User: The target is a DUF86 domain-containing protein from Chloroflexota: MGEGVKALDAGYLELIKRLVDRLERLSADSTYAHHASGLRGSLLRNIGHIEAGIEVNTTELDQLVEYGFEILRQAAREIGAKR
The starting binder is a nanobody: QVQLQESGGGLVQPGGSLRLSCAASGSISDISKMGWYRQPPGKQREWVATILDDGDTFYADSVKGRFAISRDNAKNTVYLQMNDLKPEDTAVYYCNALVSMYRSWGQGTQVTVSS

This is the structural model for those sequences.
Amino acid sequence: MGEGVKALDAGYLELIKRLVDRLERLSADSTYAHHASGLRGSLLRNIGHIEAGIEVNTTELDQLVEYGFEILRQAAREIGAKR
Amino acid sequence: QVQLQESGGGLVQPGGSLRLSCAASGSISDISKMGWYRQPPGKQREWVATILDDGDTFYADSVKGRFAISRDNAKNTVYLQMNDLKPEDTAVYYCNALVSMYRSWGQGTQVTVSS
Repeated sequence: MGEGVKALDAGYLELIKRLVDRLERLSADSTYAHHASGLRGSLLRNIGHIEAGIEVNTTELDQLVEYGFEILRQAAREIGAKR
Repeated sequence: QVQLQESGGGLVQPGGSLRLSCAASGSISDISKMGWYRQPPGKQREWVATILDDGDTFYADSVKGRFAISRDNAKNTVYLQMNDLKPEDTAVYYCNALVSMYRSWGQGTQVTVSS
């Protein structure tokens, strides 16, 4: 089982799902809420394709993941700056 | 700008252990994601492990149960404990951090597993 030729493994999928959860929890009042919502949508579509056995662009997916963690970092800095 | 320096690589027999270190030039407490990648001979760089700012860890299927990533914020260092090493673990290991708008990489440390 698990015979497909994929660049993405189950461990990396777990990381992506963790990122989606963090993006979902971002405050609606954050400057980054709109970007987080759009990125979350893109990540969920990729997750759906992977779970359905549909190939995804792994280079593009890695870039989305990197961008997602950067959004979370920027949102955290925004909270610190508003004190 | 955070600079990363890997160390701890070497030659080891199958079944052996190594601990890699990744020393950062500045505080890592603000970094949401740090990790390890490796580049086996003649292959593309591949993801190995990630540690998040809340301490959550994630591992590639091929190393889960054998490798452990950890961080020591007081020393600004991330570690990769590698147990039960196999010939297929032979690679240059790179530490990686996403800092601000820049991705930082170290220069790499060679791990060779050979009988």
What is the site like?

Advisor: It is mostly helical. Target Gly11, Tyr12, Leu15 and Phe69 offer packing surfaces among acidic Asp9, Glu14, Glu66 and Glu70 and basic Arg18, Arg22 and Arg73. Numbering is sequential along each chain, without an antibody scheme, and all mutations are in the nanobody. Every structure and outcome here is a model's prediction, untested by experiment.

User: In CDR2, Phe58 rests against target Glu14, Leu15 and Arg18, while Ser100 in CDR3 grazes target Glu70 and Arg73. What does p.Phe58Leu/p.Ser100Asn do?

Advisor: The variant is predicted to bind more weakly than the start. Leu58 keeps the same partners and Asn100 hydrogen-bonds to target Arg73, but binder Leu52 loses target Leu15. Leucine may fill the space less well than a ring.

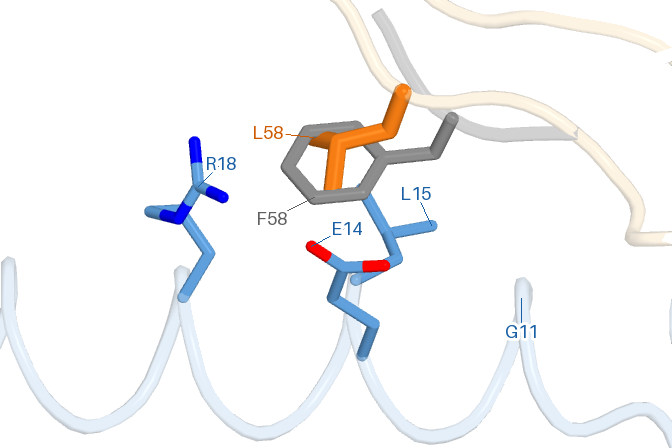
The p.Phe58Leu mutation beside target Glu14, Leu15 and Arg18, with the old side chain gray, the new one orange and target residues blue. Here and below, any dashes link polar atoms that lie close in one sampled model; the text counts only contacts that most of the models share.

User: What about p.Ser32Asp/p.Arg103Leu? Ser32 in CDR1 brushes target Phe69 and Arg73, and Arg103 in CDR3 forms a salt bridge with target Glu66.

Advisor: The modelled interface deteriorates sharply, and no reliable binding position emerges. A charge beside the target's Phe69 ring could be costly, as could the missing bridge.

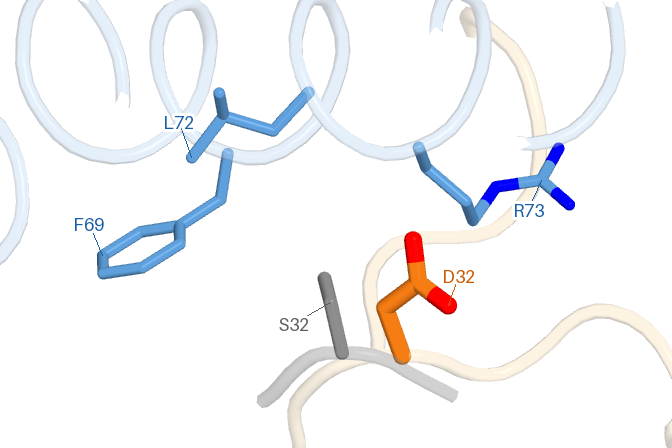
The p.Ser32Asp mutation near target Phe69, Leu72 and Arg73.

User: Asp53 pairs with target Arg22, and Leu98 lies against target Glu66, Phe69 and Glu70. How does p.Asp53Gly/p.Leu98Tyr fare?

Advisor: It is computed to be unfavorable. Gly53 makes no lasting contact, though binder Asp56 picks up target Arg22, and Tyr98 loses target Phe69. Giving up either the original charge pair or the hydrophobic contact could explain it.

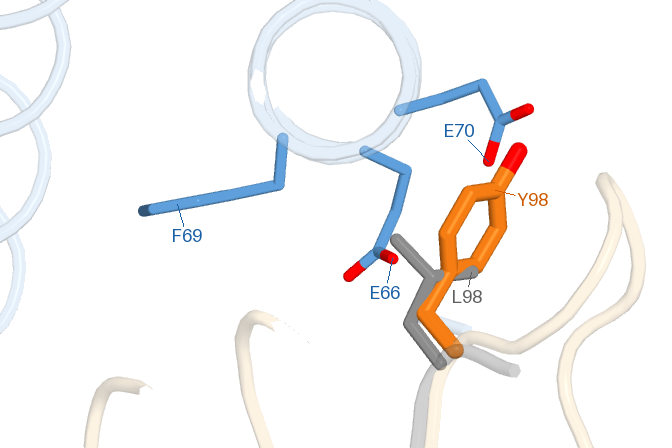
The p.Leu98Tyr mutation with target Glu66, Phe69 and Glu70.

User: And p.Ser29Ala/p.Val99Gly, in CDR1 and CDR3, where neither residue consistently touches the target?

Advisor: This variant is predicted to bind more tightly and becomes the best design so far. Ala29 stays clear, Gly99 only skims target Glu70, and binder Leu52 and Leu98 lose target Leu15 and Glu66, respectively. These contacts don't explain the gain, though glycine might let CDR3 settle differently.

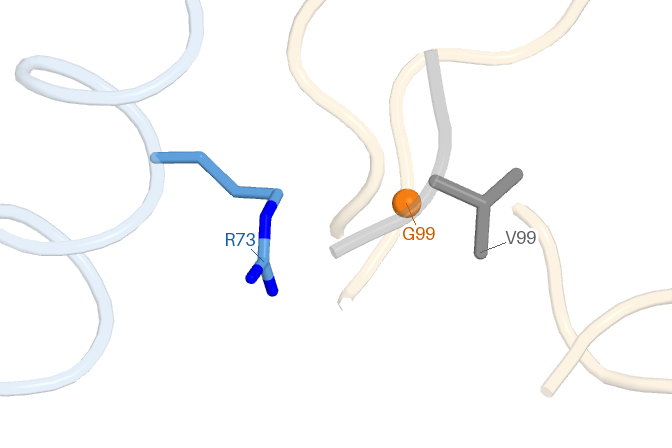
The p.Val99Gly mutation with target Arg73.

User: On that background, Lys33 leans on target Phe69 and Arg103 on target Glu66. What happens with p.Lys33Leu/p.Arg103Ser?

Advisor: Predicted binding is much weaker. Leu33 still meets target Phe69, but Ser103 hardly reaches Glu66, and binder Ser32 loses a hydrogen bond to the target's Phe69 backbone. Removing both positive charges near an acidic patch may be the cost.

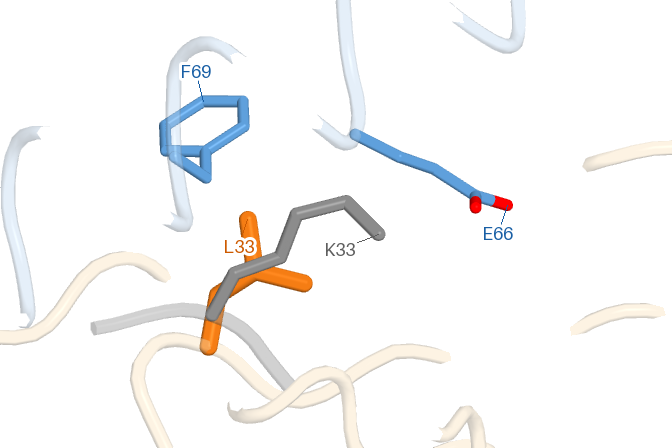
The p.Lys33Leu mutation beside target Glu66 and Phe69.

User: Asp54 and Asp56 form salt bridges with target Arg22 and Arg18, respectively. What of p.Asp54Asn/p.Asp56Phe?

Advisor: The pair is computed to be strongly unfavorable, leaving the nanobody without a dependable placement. Neither replacement is charged, so CDR2 probably loses much of its attraction to those arginines.

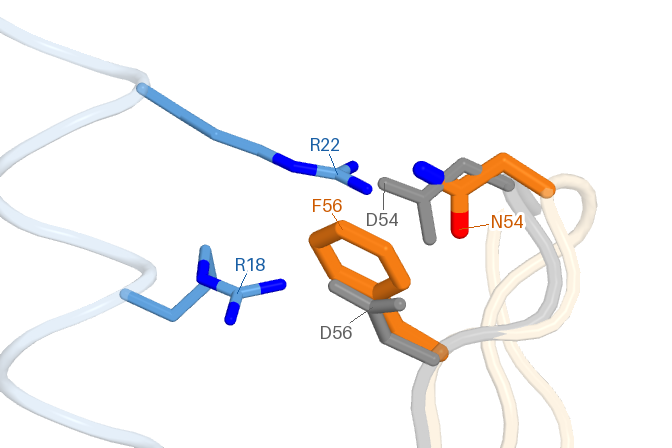
The p.Asp54Asn/p.Asp56Phe variant laid onto the earlier design's pose, with target Arg18 and Arg22.

User: How about p.Leu52Val/p.Ser100Gly? Leu52 sits against target Arg22 and Phe69, and Ser100 has no stable partner.

Advisor: The modelled interface deteriorates. Val52 keeps target Phe69 but loses Arg22, while Gly100 only brushes target Glu70 and Arg73. Binder Ser32 again loses its hydrogen bond. Valine may be too short to span the two helices.

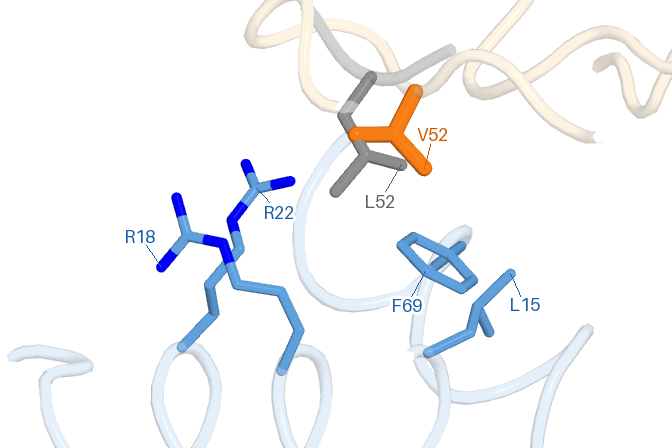
The p.Leu52Val mutation among target Leu15, Arg18, Arg22 and Phe69.

User: Then p.Leu52Tyr/p.Tyr102Glu, changing the same leucine and a CDR3 tyrosine with no persistent contact?

Advisor: The variant is predicted to bind far more weakly, with no trustworthy pose. Tyrosine may crowd the gap between target Arg22 and Phe69, and Glu102 may be repelled by the target's Glu66 and Glu70.

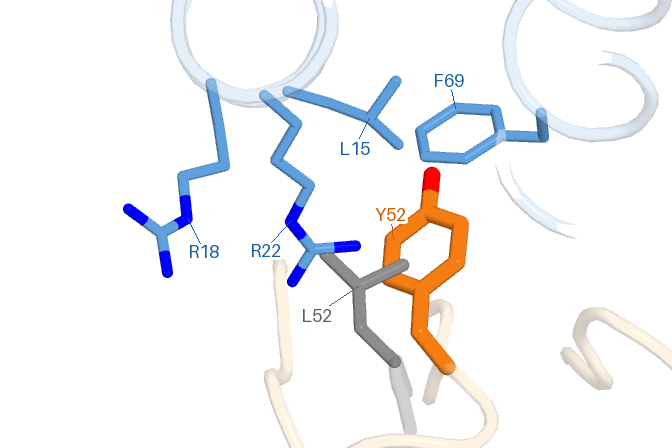
The p.Leu52Tyr mutation among target Leu15, Arg18, Arg22 and Phe69.

User: Asp56 bridges to target Arg18, and Arg103 rests on target Glu66. What does p.Asp56Glu/p.Arg103Tyr give?

Advisor: The modelled interface improves, making this the best design so far, with Ala29 and Gly99 retained. Glu56 keeps the salt bridge and also packs against target Arg18, while Tyr103 has no steady partner. Glutamate's extra methylene plausibly helps, although the mutations aren't assessed separately.

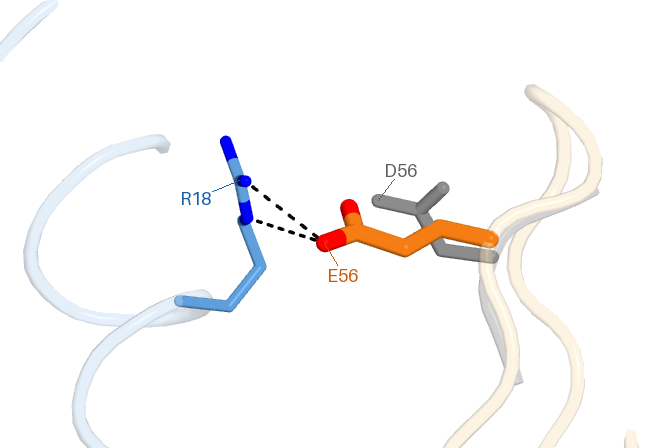
The p.Asp56Glu mutation beside target Arg18.

User: From there, what about p.Asp30Pro/p.Phe58Tyr? Asp30 lightly touches target Arg73 and Arg77, and Phe58 still covers target Glu14, Leu15 and Arg18.

Advisor: That is computed to be highly unfavorable. Tyr58 keeps those neighbors and Pro30 grazes only target Arg73, but the nanobody shifts and its Ser32 hydrogen bond disappears. Proline may distort CDR1, or the added hydroxyl may fit poorly.

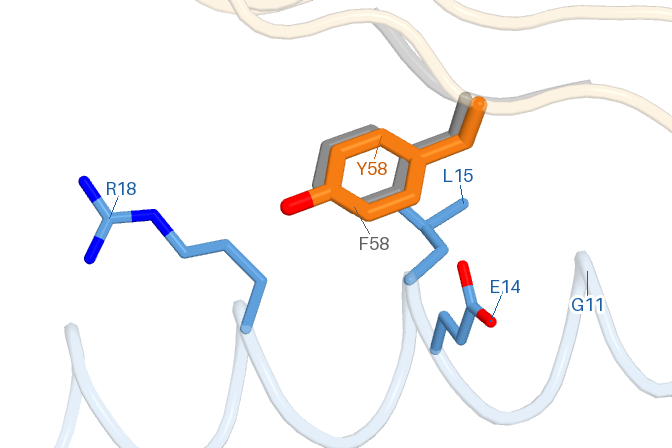
The p.Phe58Tyr mutation with target Gly11, Glu14, Leu15 and Arg18.

User: And p.Asp54Asn/p.Glu56Gly, at the acids paired with target Arg22 and Arg18?

Advisor: Predicted binding weakens greatly, and the placement becomes uncertain. Neutralizing both positions has this result with a bulky or a tiny residue at 56, which suggests that charge matters, without showing which acid matters more.

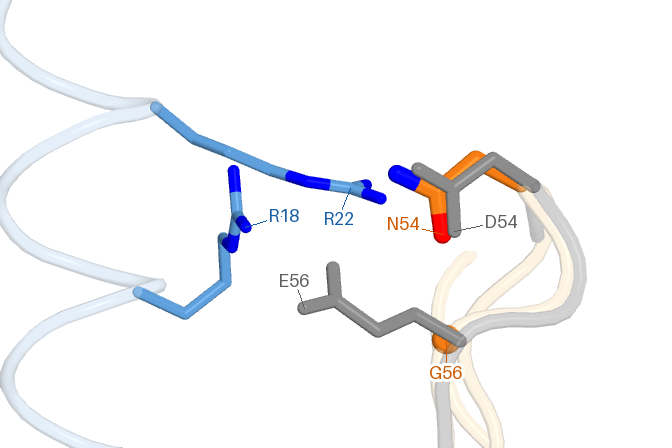
The p.Asp54Asn/p.Glu56Gly variant laid onto the earlier design's pose, with target Arg18 and Arg22.

User: Lys33 now bridges to target Glu66 as well as touching Phe69, and Leu52 spans target Arg22 and Phe69. What comes of p.Lys33Tyr/p.Leu52Thr?

Advisor: The modelled interface deteriorates badly. Both new residues keep only target Phe69, and binder Asp54 loses its bridge to target Arg22. Tyrosine lacks lysine's charge and threonine lacks leucine's reach, so both sides of the Phe69 patch probably loosen.

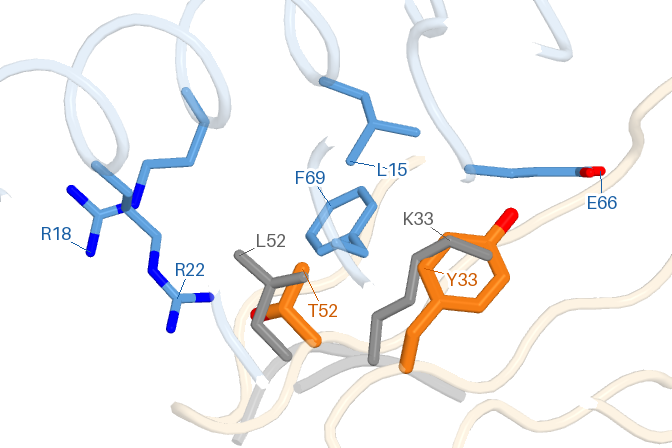
The p.Lys33Tyr/p.Leu52Thr mutations with target Leu15, Arg18, Arg22, Glu66 and Phe69.

User: Ser32 hydrogen-bonds to the target's Phe69 backbone and nestles against Phe69 and Arg73. Phe58 lies over target Leu15 and its neighbors. How does p.Ser32Tyr/p.Phe58Asn do?

Advisor: Much weaker binding is predicted, with no convincing arrangement of the complex. Tyrosine is probably too large for serine's niche, while asparagine removes a broad hydrophobic surface.

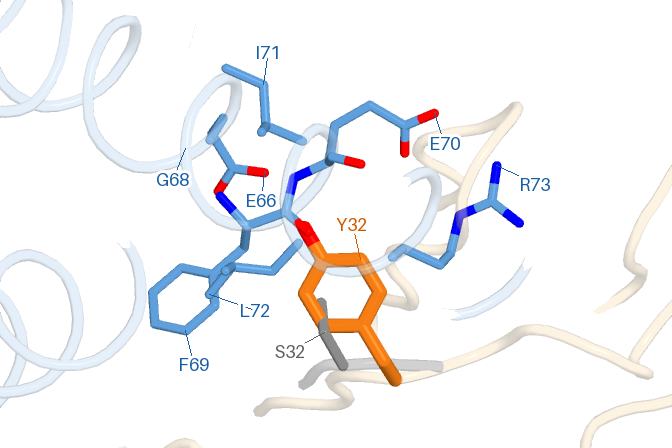
The p.Ser32Tyr mutation, with the variant laid onto the earlier design's pose, near target Phe69, Leu72 and Arg73.

User: What about p.Phe58Asn/p.Tyr102Trp? Phe58 has the same partners, and Tyr102 now packs against and hydrogen-bonds to target Arg73.

Advisor: It is computed to be very unfavorable, and again no pose is credible. The recurring Asn58 suggests that target Leu15 needs a nonpolar cover, though tryptophan also removes the hydroxyl at 102.

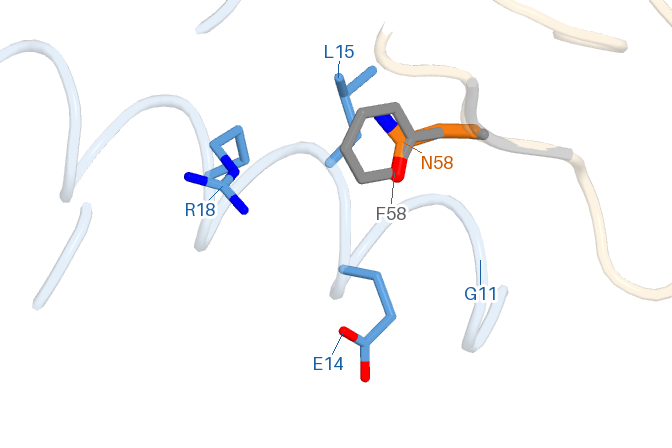
The p.Phe58Asn mutation, with the variant laid onto the earlier design's pose, near target Glu14, Leu15 and Arg18.

User: Ser32 and Leu52 both contact target Phe69, along with Arg73 and Arg22, respectively. What does p.Ser32Ala/p.Leu52Val do?

Advisor: The modelled interface deteriorates severely, with no dependable pose. Alanine lacks serine's hydrogen-bonding hydroxyl. Val52 came with a milder loss earlier, hinting that this hydroxyl matters, but the background and accompanying mutation differ.

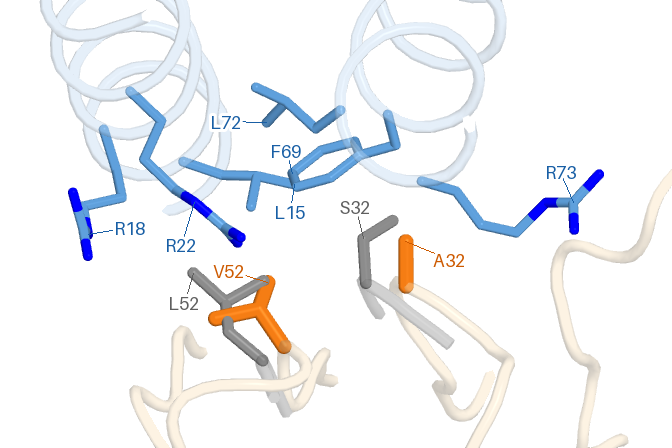
The p.Ser32Ala/p.Leu52Val mutations with target Arg22, Phe69, Leu72 and Arg73.

User: And p.Lys33Leu/p.Gly99Lys? Lys33 engages target Glu66 and Phe69, while Gly99 makes no regular contact.

Advisor: This variant is predicted to bind much more weakly. Leu33 keeps target Phe69 without the salt bridge, and Lys99 merely skims target Glu70. Binder Met101 gains target Tyr67, but the Ser32 hydrogen bond goes. A positive charge at 99 apparently cannot stand in for the one at 33.

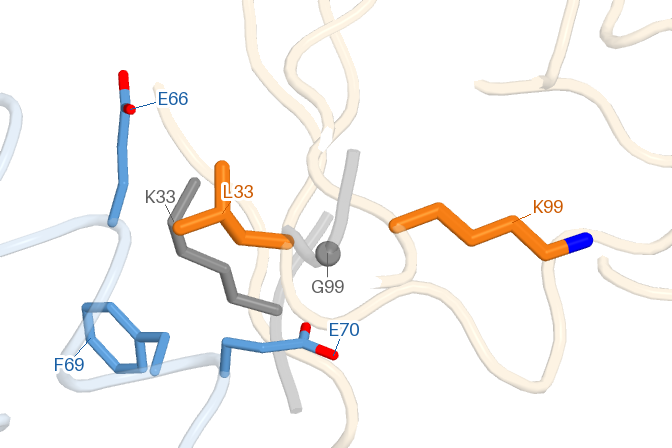
The p.Lys33Leu/p.Gly99Lys mutations near target Glu66, Phe69 and Glu70.

User: Neither Gly99 nor Tyr103 holds on to the target. How does p.Gly99Phe/p.Tyr103Arg compare?

Advisor: It is computed to be unfavorable, even though Arg103 restores a salt bridge to target Glu66. Phe99 scarcely touches target Arg73. The contacts don't account for the loss, but a bulky residue at 99 may constrain the loop.

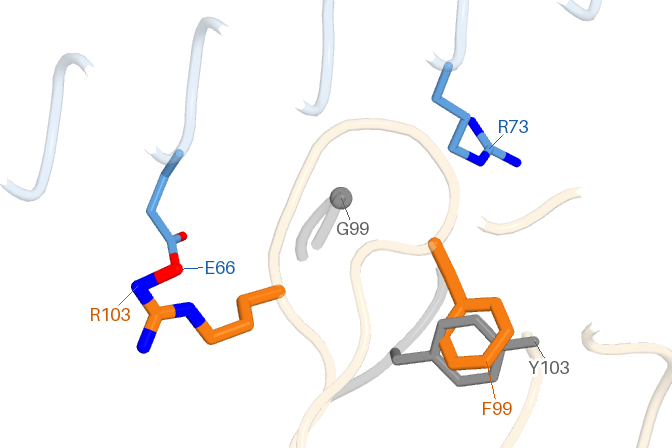
The p.Gly99Phe/p.Tyr103Arg mutations with target Glu66 and Arg73, the old binder laid onto the new pose.

User: Tyr59 just brushes target Asp9 and Gly11, and Gly99 remains unpartnered. What about p.Tyr59Phe/p.Gly99Leu?

Advisor: Predicted binding is weaker. Phe59 keeps the same faint contacts, Leu99 grazes target Glu70 and Arg73, and binder Tyr103 gains target Glu66. No lost contact explains it, though it fits a preference for glycine at 99.

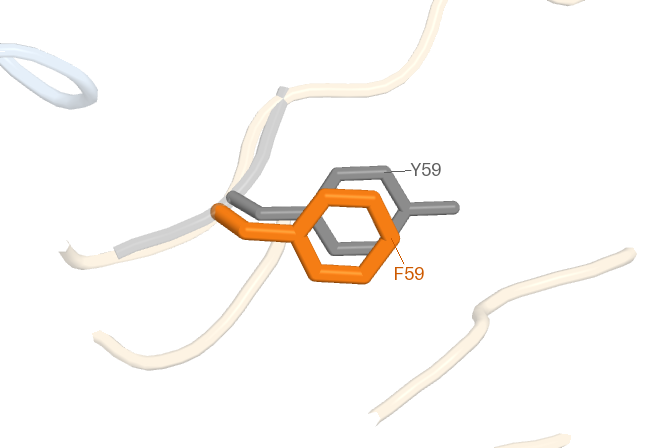
The p.Tyr59Phe mutation, with no target residue close enough to be drawn.

User: Which design is best overall?

Advisor: The one carrying p.Ser29Ala/p.Asp56Glu/p.Val99Gly/p.Arg103Tyr. It is predicted to bind much more tightly than the start, with moderate confidence in its interface.
Its sequence is: QVQLQESGGGLVQPGGSLRLSCAASGSIADISKMGWYRQPPGKQREWVATILDDGETFYADSVKGRFAISRDNAKNTVYLQMNDLKPEDTAVYYCNALGSMYYSWGQGTQVTVSS

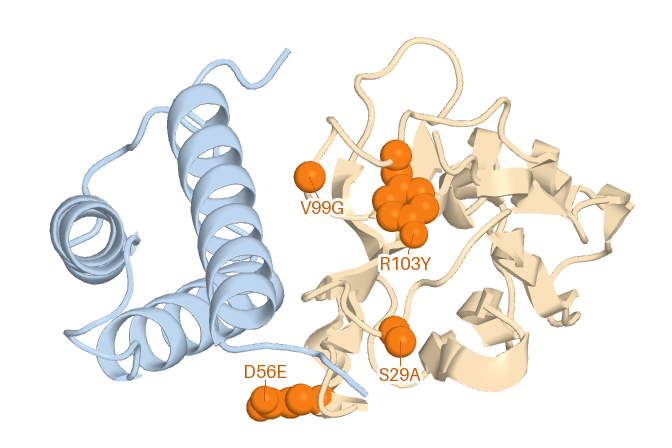
The whole final complex, with the target pale blue, the binder pale orange and side chains that differ from the start as orange spheres.

User: What does this target want from a binder?

Advisor: The predictions favor acidic CDR2 residues facing the target's arginines: Asp53 and Asp54 for Arg22, and Glu56 for Arg18. The binder's Trp47, Thr50 and Phe58 cover target Leu15, with an unmodified phenyl ring preferred at 58, while framework Asp61 hydrogen-bonds to the target backbone around Ala10.

Around target Phe69, they favor leucines at binder positions 52 and 98, a small hydroxyl-bearing Ser32, and Lys33, which also reaches target Glu66. In CDR3, they favor Gly99, and Tyr102 against target Arg73.

Since mutations come in pairs, individual preferences remain inferences. The predictions argue against neutralizing the CDR2 acids, resizing Leu52, replacing Ser32, Lys33 or Phe58, and adding bulk at 99.